Q: The target is YkuD, a putative bacterial L,D-transpeptidase, with this sequence: MLERYSVSTARNGPGEEFGSECTPRGRHIIRAAIGTDCIAGSVFVGRRPTGEVWSAELAQLEPGRDWILSRILWLSGLEPGVNRLANVDTMRRHIYIHGTPYEDEIGSPVSRGCIRMRNADLIDLYERVNPGAIVIINS

The starting design is a 64-residue minibinder: MREYFEEAMRLIKELEEVSPDKGRVESYRELAEIYYEGLEKNSRGAFEDLIRELREEIEELRRQ

Here is the predicted structure of the unmutated complex.
């Protein structure tokens, strides 16, 4: 049985170049799966949990902060010249699948390149995948 | 896990010597550190995949 999840991709649309703020296309793998056993809404900085849990109060203290929540699935491209190596490298661009506090925006292209998911959906996905799993990103 | 980390770091150093892309080398270093720190869901499998990819990339760069 297949599972389906809604996601949000980049506001700027599809694109592979470093600095484009676009979501890269093509065949990828999960290179790292980070955040095992963290509670939903756990905050990440530098690919590491900070010990904080997202709340409206915390967000008011840090307006404009780019929230990475719950889990991180760090992607690496499999297609040299398209999404791997040179200036089109998904891994070097730090493109993740991650959770967001803005779950009502899921389905709209609002990110700067990463793939956002509702936190519960991401935690469910995280339990089903391991590093090495294939991720295909289409236009 | 120490043996995996040491082999990964050895290969990363070798890659750094042949690769024009220092940002990629740094990304690999970050991955190895994440795996060694136990932050990765499946560090053993992740290290095995990383080591294989490092070897392949080094071989490819040397053919150029």
């Amino acid at each position: 049985m297949l599972e389906r999840y809604s996601v949000s991709t980049a506001r700027n649309g599809p694109g592979e170049e470093f600095g484009s703020e676009c979501t890269p296309r093509g065949r990828h793998i999960i290179r790292a799966a980070i955040g095992t056993d963290c509670i939903a809404g756990s905050v990440f900085v530098g690919r590491r949990p900070t010990g904080e849990v997202w709340s409206a109060e915390l967000a008011q203290l840090e307006p404009g902060r780019d929230w990475i929540l719950s889990r991180i699935l760090w992607l690496s491209g499999l297609e040299p010249g398209v999404n791997r190596l040179a200036n089109v490298d998904t891994m070097r661009r730090h493109i993740y699948i991650h959770g967001t506090p803005y779950e009502d925006e899921i389905g709209s292209p609002v990110s700067r390149g990463c793939i956002r998911m509702r936190n519960a959906d991401l935690i469910d996905l995280y339990e089903r995948v391991n590093p090495g799993a294939i991720v295909i990103i289409n236009s | 896990m120490r043996e995996y980390f040491e082999e990964a770091m050895r290969l990363i150093k070798e890659l750094e010597e042949v690769s024009p892309d220092k940002g990629r080398v740094e990304s690999y270093r970050e991955l190895a550190e994440i795996y060694y720190e136990g932050l990765e869901k499946n560090s053993r499998g992740a290290f095995e995949d990383l080591i294989r990819e490092l070897r392949e990339e080094i071989e490819e760069l040397r053919r150029q």

Where do the two meet?

A: The binder's second helix lies across target W74 and M91, amid the target arginines R31, R47, R48, R84 and R92. The following loop meets the backbone around target A33, and the third helix offers glutamates to target R31 and R84. All structures here are computed, and every effect comes from comparing predicted interfaces, not from measurement.

Q: The first round is S27D, in the second helix. What happens to this serine, which rests against target M91?

A: Replacing it is predicted to stabilize the complex greatly. The aspartate sits against target W74 and hydrogen-bonds to target H94, while binder E30 gains a salt bridge to target R48. The new hydrogen bond and a negative charge in a basic site probably both help. S27D enters the baseline.

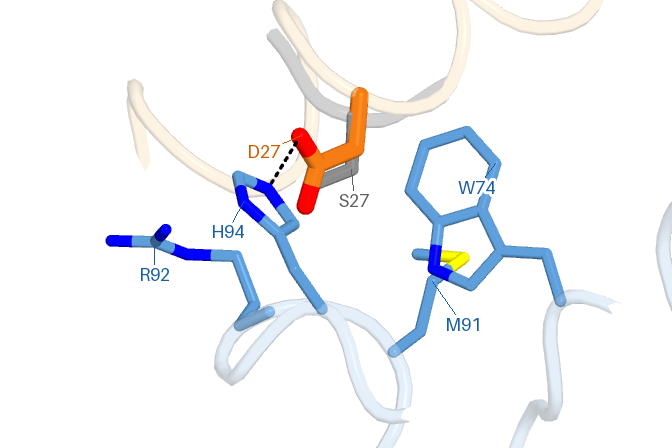
S27D near target W74, M91 and H94, with the old side chain gray, the new one orange and target residues blue. Throughout, dashed lines are the polar contacts of just the one model drawn; a bond that most other predictions lack is treated as absent in the text.

Q: Next door, binder Y28 leans on target M91. What does Y28L do?

A: It is predicted to destabilize the complex severely. Leucine hardly reaches the methionine, and binder R24 loses contact with target L85 and M91. The broad ring may help organize this patch, and Y28 stays.

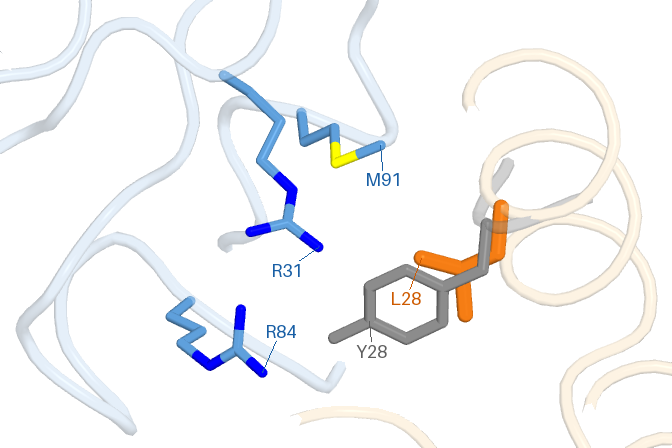
Y28L beside target R31, R84 and M91.

Q: Binder E30 touches target R47 and W74 and forms salt bridges with target R47 and R48. What about E30D?

A: Predicted stability is about the same, so the baseline keeps E30. Aspartate gives up the packing but holds both salt bridges, suggesting that a shorter acid is enough here.

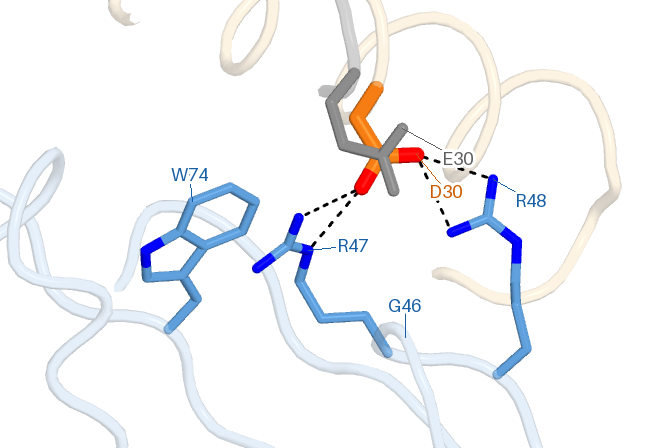
E30D with target R47, R48 and W74.

Q: I34L and A46S come together. Binder I34 contacts target I34, R47 and W74, and binder A46, in the third helix, contacts target P131. How does the pair fare?

A: The pair is predicted to destabilize the complex and is dropped. Leucine trades target R47 for R48, and serine only grazes target P131. The binder's loop gains backbone bonds to target G35 and T36 but loses one to target A33. Either mutation could be responsible.

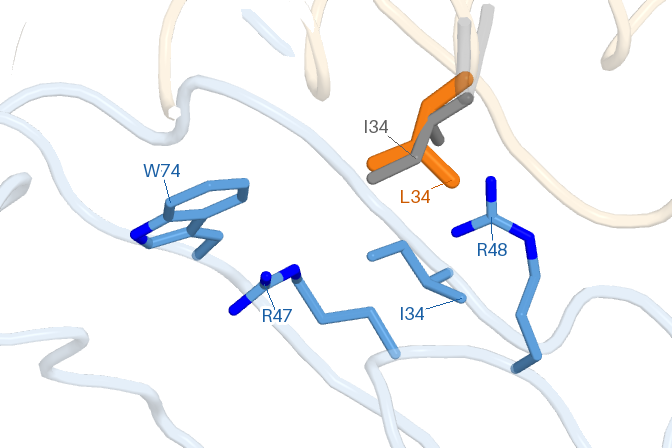
Binder I34L among target I34, R47, R48 and W74.

Q: Midway along the second helix, L31 lies against target R31 and W74. What follows from L31E?

A: A large destabilization is predicted, so L31 remains. The glutamate does form salt bridges with target R31 and R92, but binder R24 and Y28 lose target M91, and binder E30 loses target W74. Placing a charge between these nonpolar side chains probably costs more than the bridges repay.

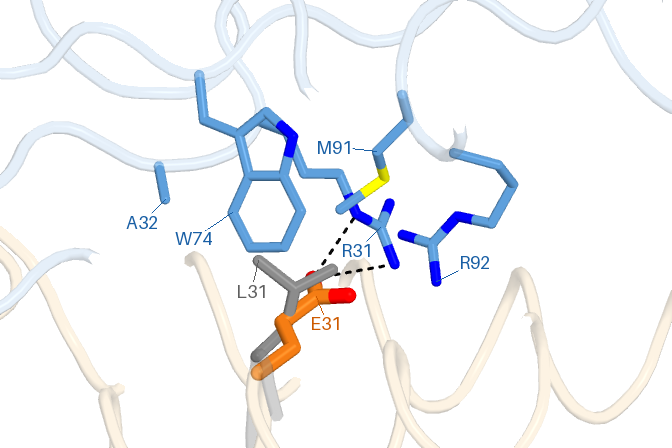
L31E with target R31, W74, M91 and R92.

Q: In the binder's loop, E40 touches target A32, A33 and P131 and hydrogen-bonds to the A33 backbone. What is the effect of E40Q?

A: Essentially none is predicted, and the baseline stands. Glutamine keeps the hydrogen bond and the contact with target A32, so the charge seems dispensable.

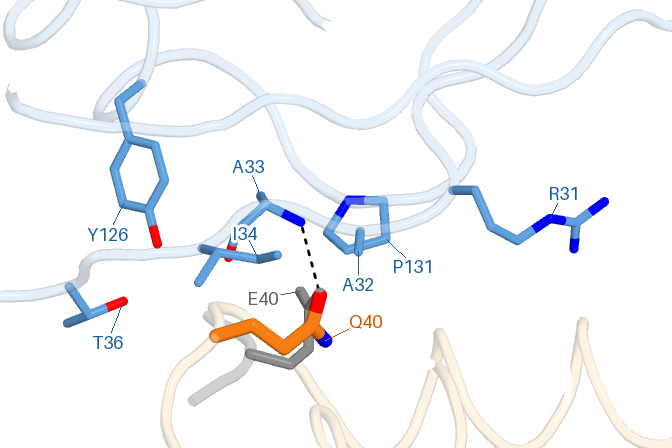
E40Q near target A32, A33 and P131.

Q: Binder R24, in the second helix, touches target L85, M91 and R92 and pairs with target D89, close to the like charge of target R84. What if R24F is combined with A46L, beside target P131?

A: Together they are predicted to destabilize the complex strongly, and neither is kept. Phenylalanine retains only target R92. Leucine still meets target P131, but binder K41 loses hydrogen bonds to the backbone of target A33 and E127. The missing salt bridge and the disturbed loop are both plausible causes.

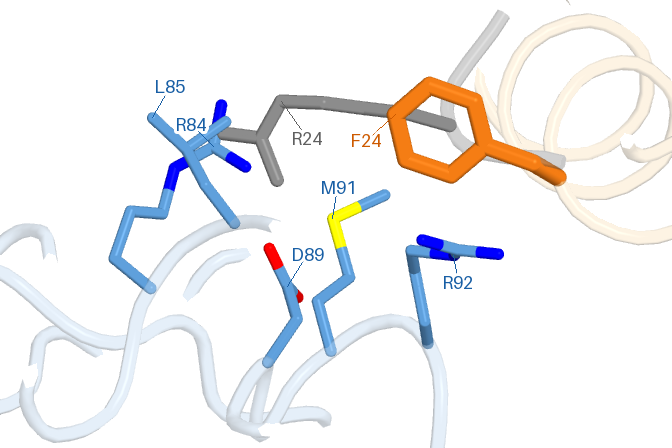
R24F with target R84, L85, D89, M91 and R92.

Q: Back at the glutamate that bonds to target A33, how does E40S turn out?

A: This mutation is predicted to stabilize the complex, and it joins S27D in the baseline. Serine keeps that bond and still touches target A32. No new contact explains the gain, though a short side chain may make the same bond with less loss of freedom.

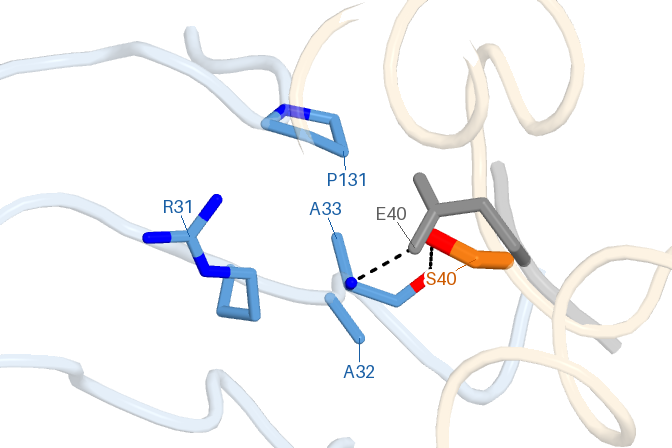
E40S beside target A32, A33 and P131.

Q: On this baseline, binder E30 still bridges target R47 and R48. What does E30D do here?

A: Again the predicted stability hardly moves, and E30 stays. This time aspartate pairs only with target R47, so the second bridge appears to be optional.

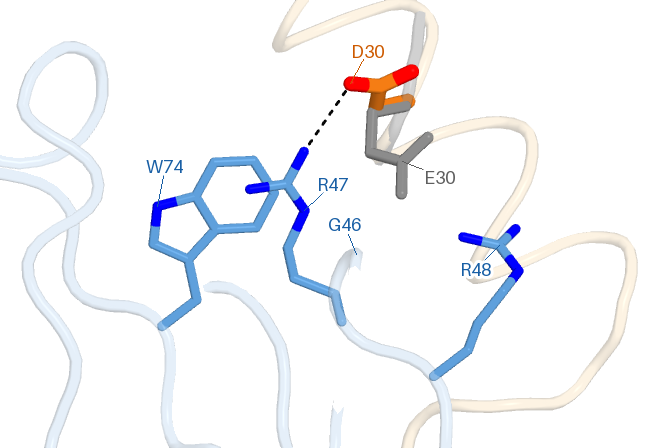
E30D near target R47, R48 and W74.

Q: And Y28L on this baseline, where the tyrosine still rests on target M91?

A: It is predicted to destabilize the complex and is left out. Leucine does reach the methionine here, yet binder R24 loses target M91 and binder E53 loses its bridge to target R84. Binder R24 is disturbed in both Y28L rounds, which suggests that the ring supports its neighbor.

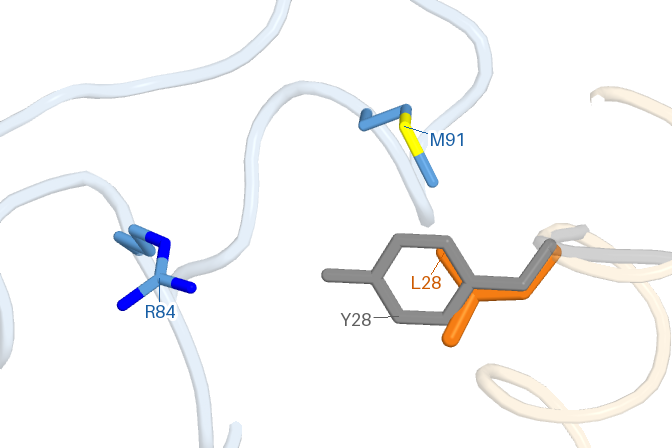
Y28L with target R84 and M91.

Q: Binder S40 touches target A32 and bonds to the backbone of target A33. What about S40D?

A: The complex is predicted to be about as stable as before, so serine remains. Aspartate loses the contact with target A32 but preserves the hydrogen bond, consistent with a position suited to short polar groups.

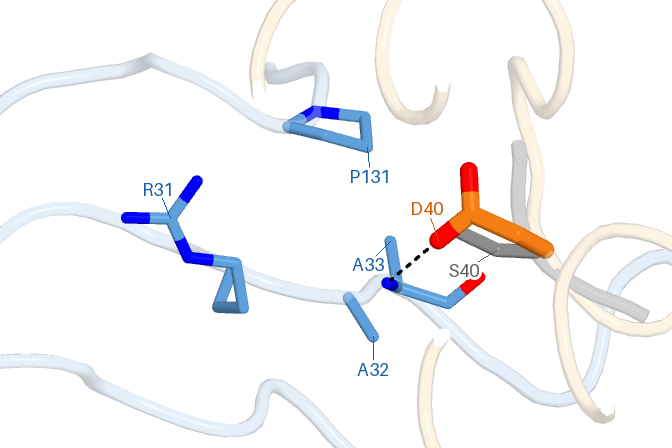
S40D near target A32 and A33.

Q: R24I and E30N replace the binder's partners for target D89 and for target R47 and R48. What is the result?

A: The combination is predicted to destabilize the complex and is set aside. Isoleucine lies against target M91 and R92, while asparagine only brushes target R47 and W74. Both positions lose their salt bridges, a likely cost that cannot be divided between them.

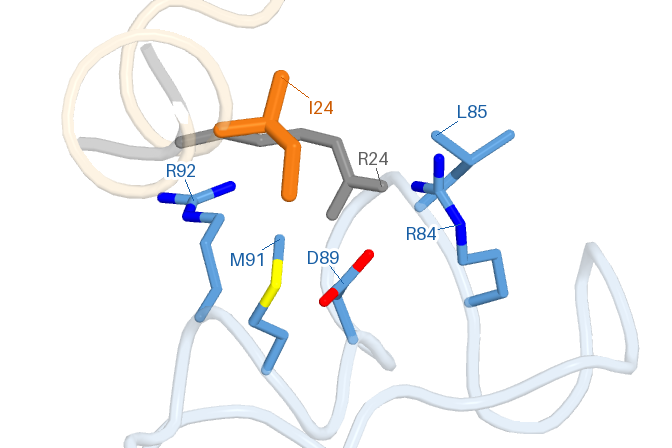
R24I among target D89, M91 and R92.

Q: What about R24T alone, where the arginine touches target L85 and M91 and pairs with target D89?

A: Destabilization is predicted here too, so R24 is retained. Threonine makes little contact, binder D21 loses its bridge to target R92, and binder Y28 leaves target M91. Arginine's combination of reach and positive charge seems to matter, even near target R84.

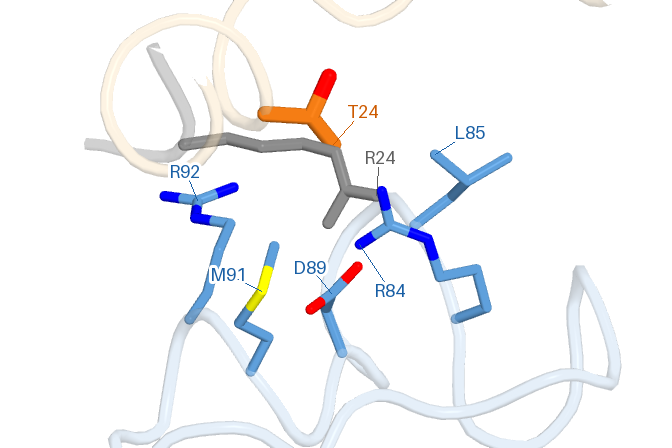
R24T with target R84, L85 and D89.

Q: At the end of the second helix, E37 forms a salt bridge with target R48. How does E37D compare?

A: It comes out level in predicted stability and is not adopted. Aspartate makes the same bridge, presumably because the flexible arginine accommodates either length.

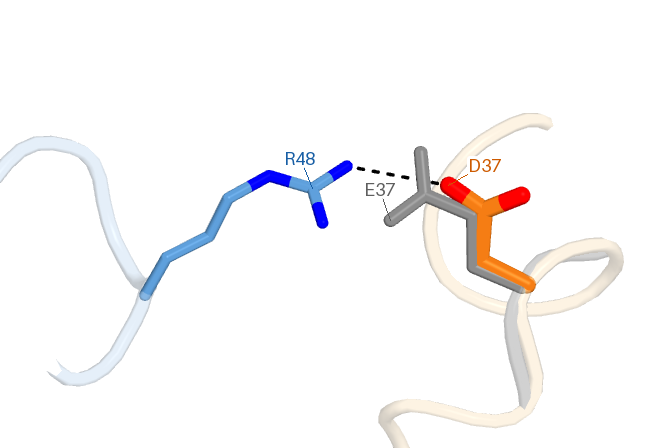
E37D beside target R48.

Q: Now L31M with E33S. Binder L31 contacts target R31 and W74, while binder E33 scarcely reaches target R48. What changes?

A: Predicted stability stays much the same, as does the baseline. Methionine keeps the leucine's contacts and adds target M91, and serine remains at the fringe. Extra contact at binder position 31 apparently need not bring a gain.

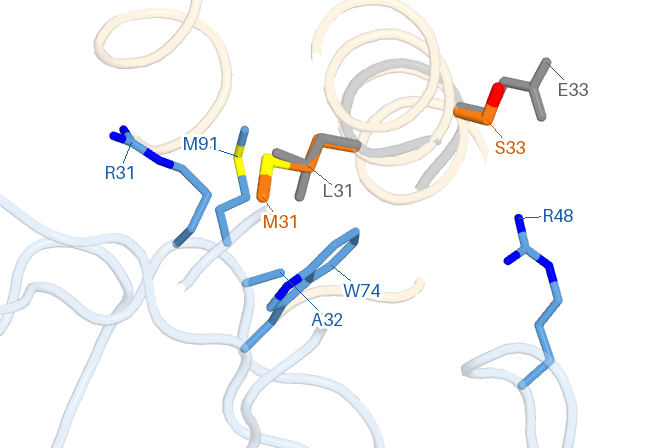
L31M and E33S with target R31, R48, W74 and M91.

Q: In the loop, binder L39 rests on target R48, and binder S40 bonds to target A33. What do L39H and S40Q do?

A: No appreciable shift in stability is predicted, and neither is carried forward. Histidine touches target P49, and its backbone bonds to that of target G35 and T36. Glutamine lies against target A32 and A33 without the hydrogen bond. Gains and losses may cancel.

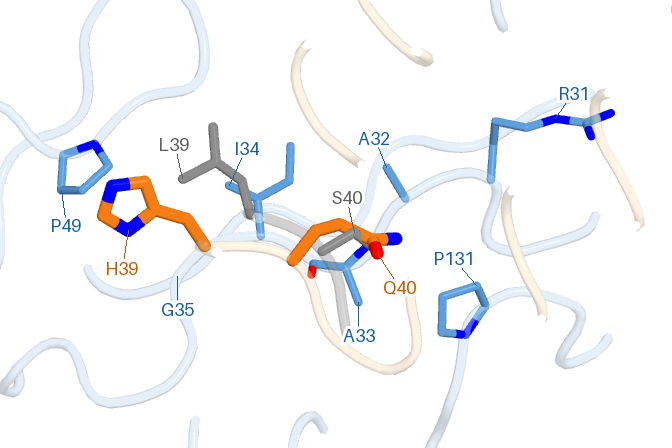
L39H and S40Q near target A32, A33, G35 and P49.

Q: What if E30D, facing target R47, R48 and W74, is paired with L31A, facing target R31 and W74?

A: The pair is predicted to stabilize the complex, and both enter the baseline. Aspartate bridges target R47 and R48, and alanine touches only target R31. Elsewhere, binder Y35, N42 and L50 gain contacts with target A32, N130 and R31, respectively. Smaller side chains may let the binder settle closer. Since E30D alone is neutral, the gain seems to require L31A, though perhaps only in combination.

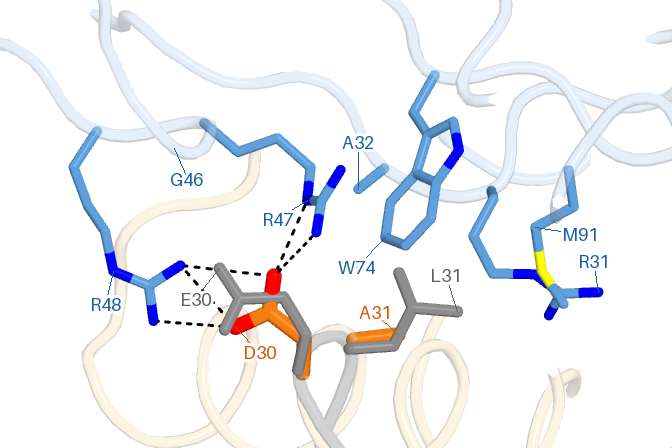
E30D and L31A with target R31, R47, R48 and W74.

Q: Binder D27 touches target W74 and bonds to target H94, and binder S40 bonds to target A33. How do D27V and S40F fare?

A: They are predicted to destabilize the complex sharply, and the baseline holds. Valine contacts target W74, M91, R92 and H94 but cannot make the hydrogen bond. Phenylalanine finds little contact, and binder E53 loses its bridge to target R84. Losing two polar anchors is the likely cause, with the share of each unknown.

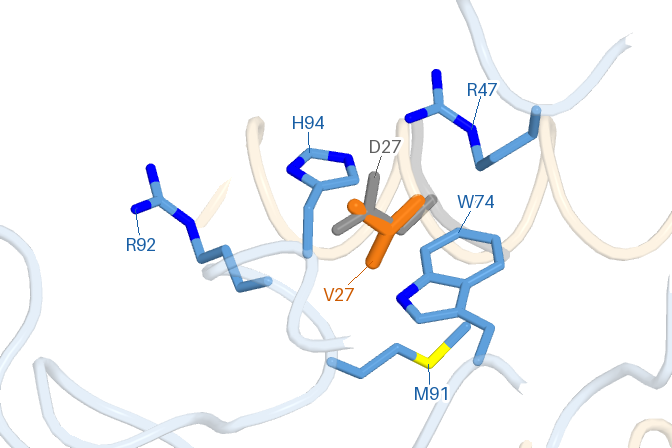
D27V among target W74, M91, R92 and H94.

Q: Which design is best overall?

A: The one carrying S27D, E30D, L31A and E40S: MREYFEEAMRLIKELEEVSPDKGRVEDYRDAAEIYYEGLSKNSRGAFEDLIRELREEIEELRRQ

Together these mutations are predicted to stabilize the complex greatly relative to the start, and the interface is modelled with confidence.

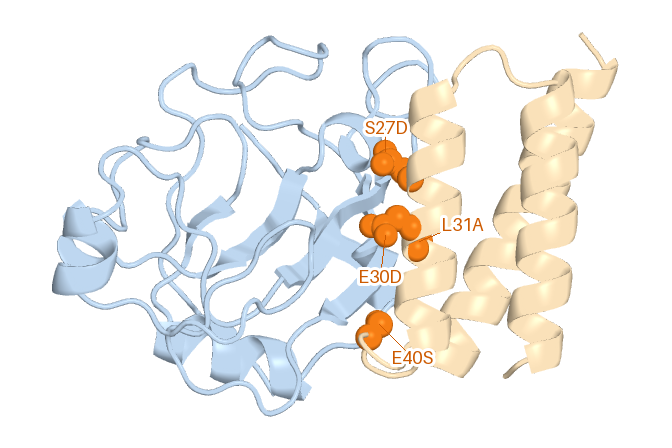
The final complex, with the target pale blue, the binder pale orange and the side chains from S27D, E30D, L31A and E40S as orange spheres.

Q: What does this target want from a binder?

A: The predictions favor an acidic face toward the target's arginines, with aspartate at binder position 27 to meet target H94 and either acid at 30 and 37. They also favor binder R24 reaching target D89, binder Y28 over target M91, a small nonpolar residue at 31 alongside D30, and a short polar residue at 40 that bonds to the backbone of target A33.

Binder I34 adds nonpolar packing. Binder D21, E53 and E57 supply salt bridges, and binder Y35 and K41 bond to the target's backbone, although no round varies these five.

The predictions argue against replacing binder R24 with an uncharged residue, putting leucine at 28, placing glutamate at 31, or making 27 and 40 hydrophobic together. Even on this basic surface, an added acid is favored only where its surroundings suit a charge.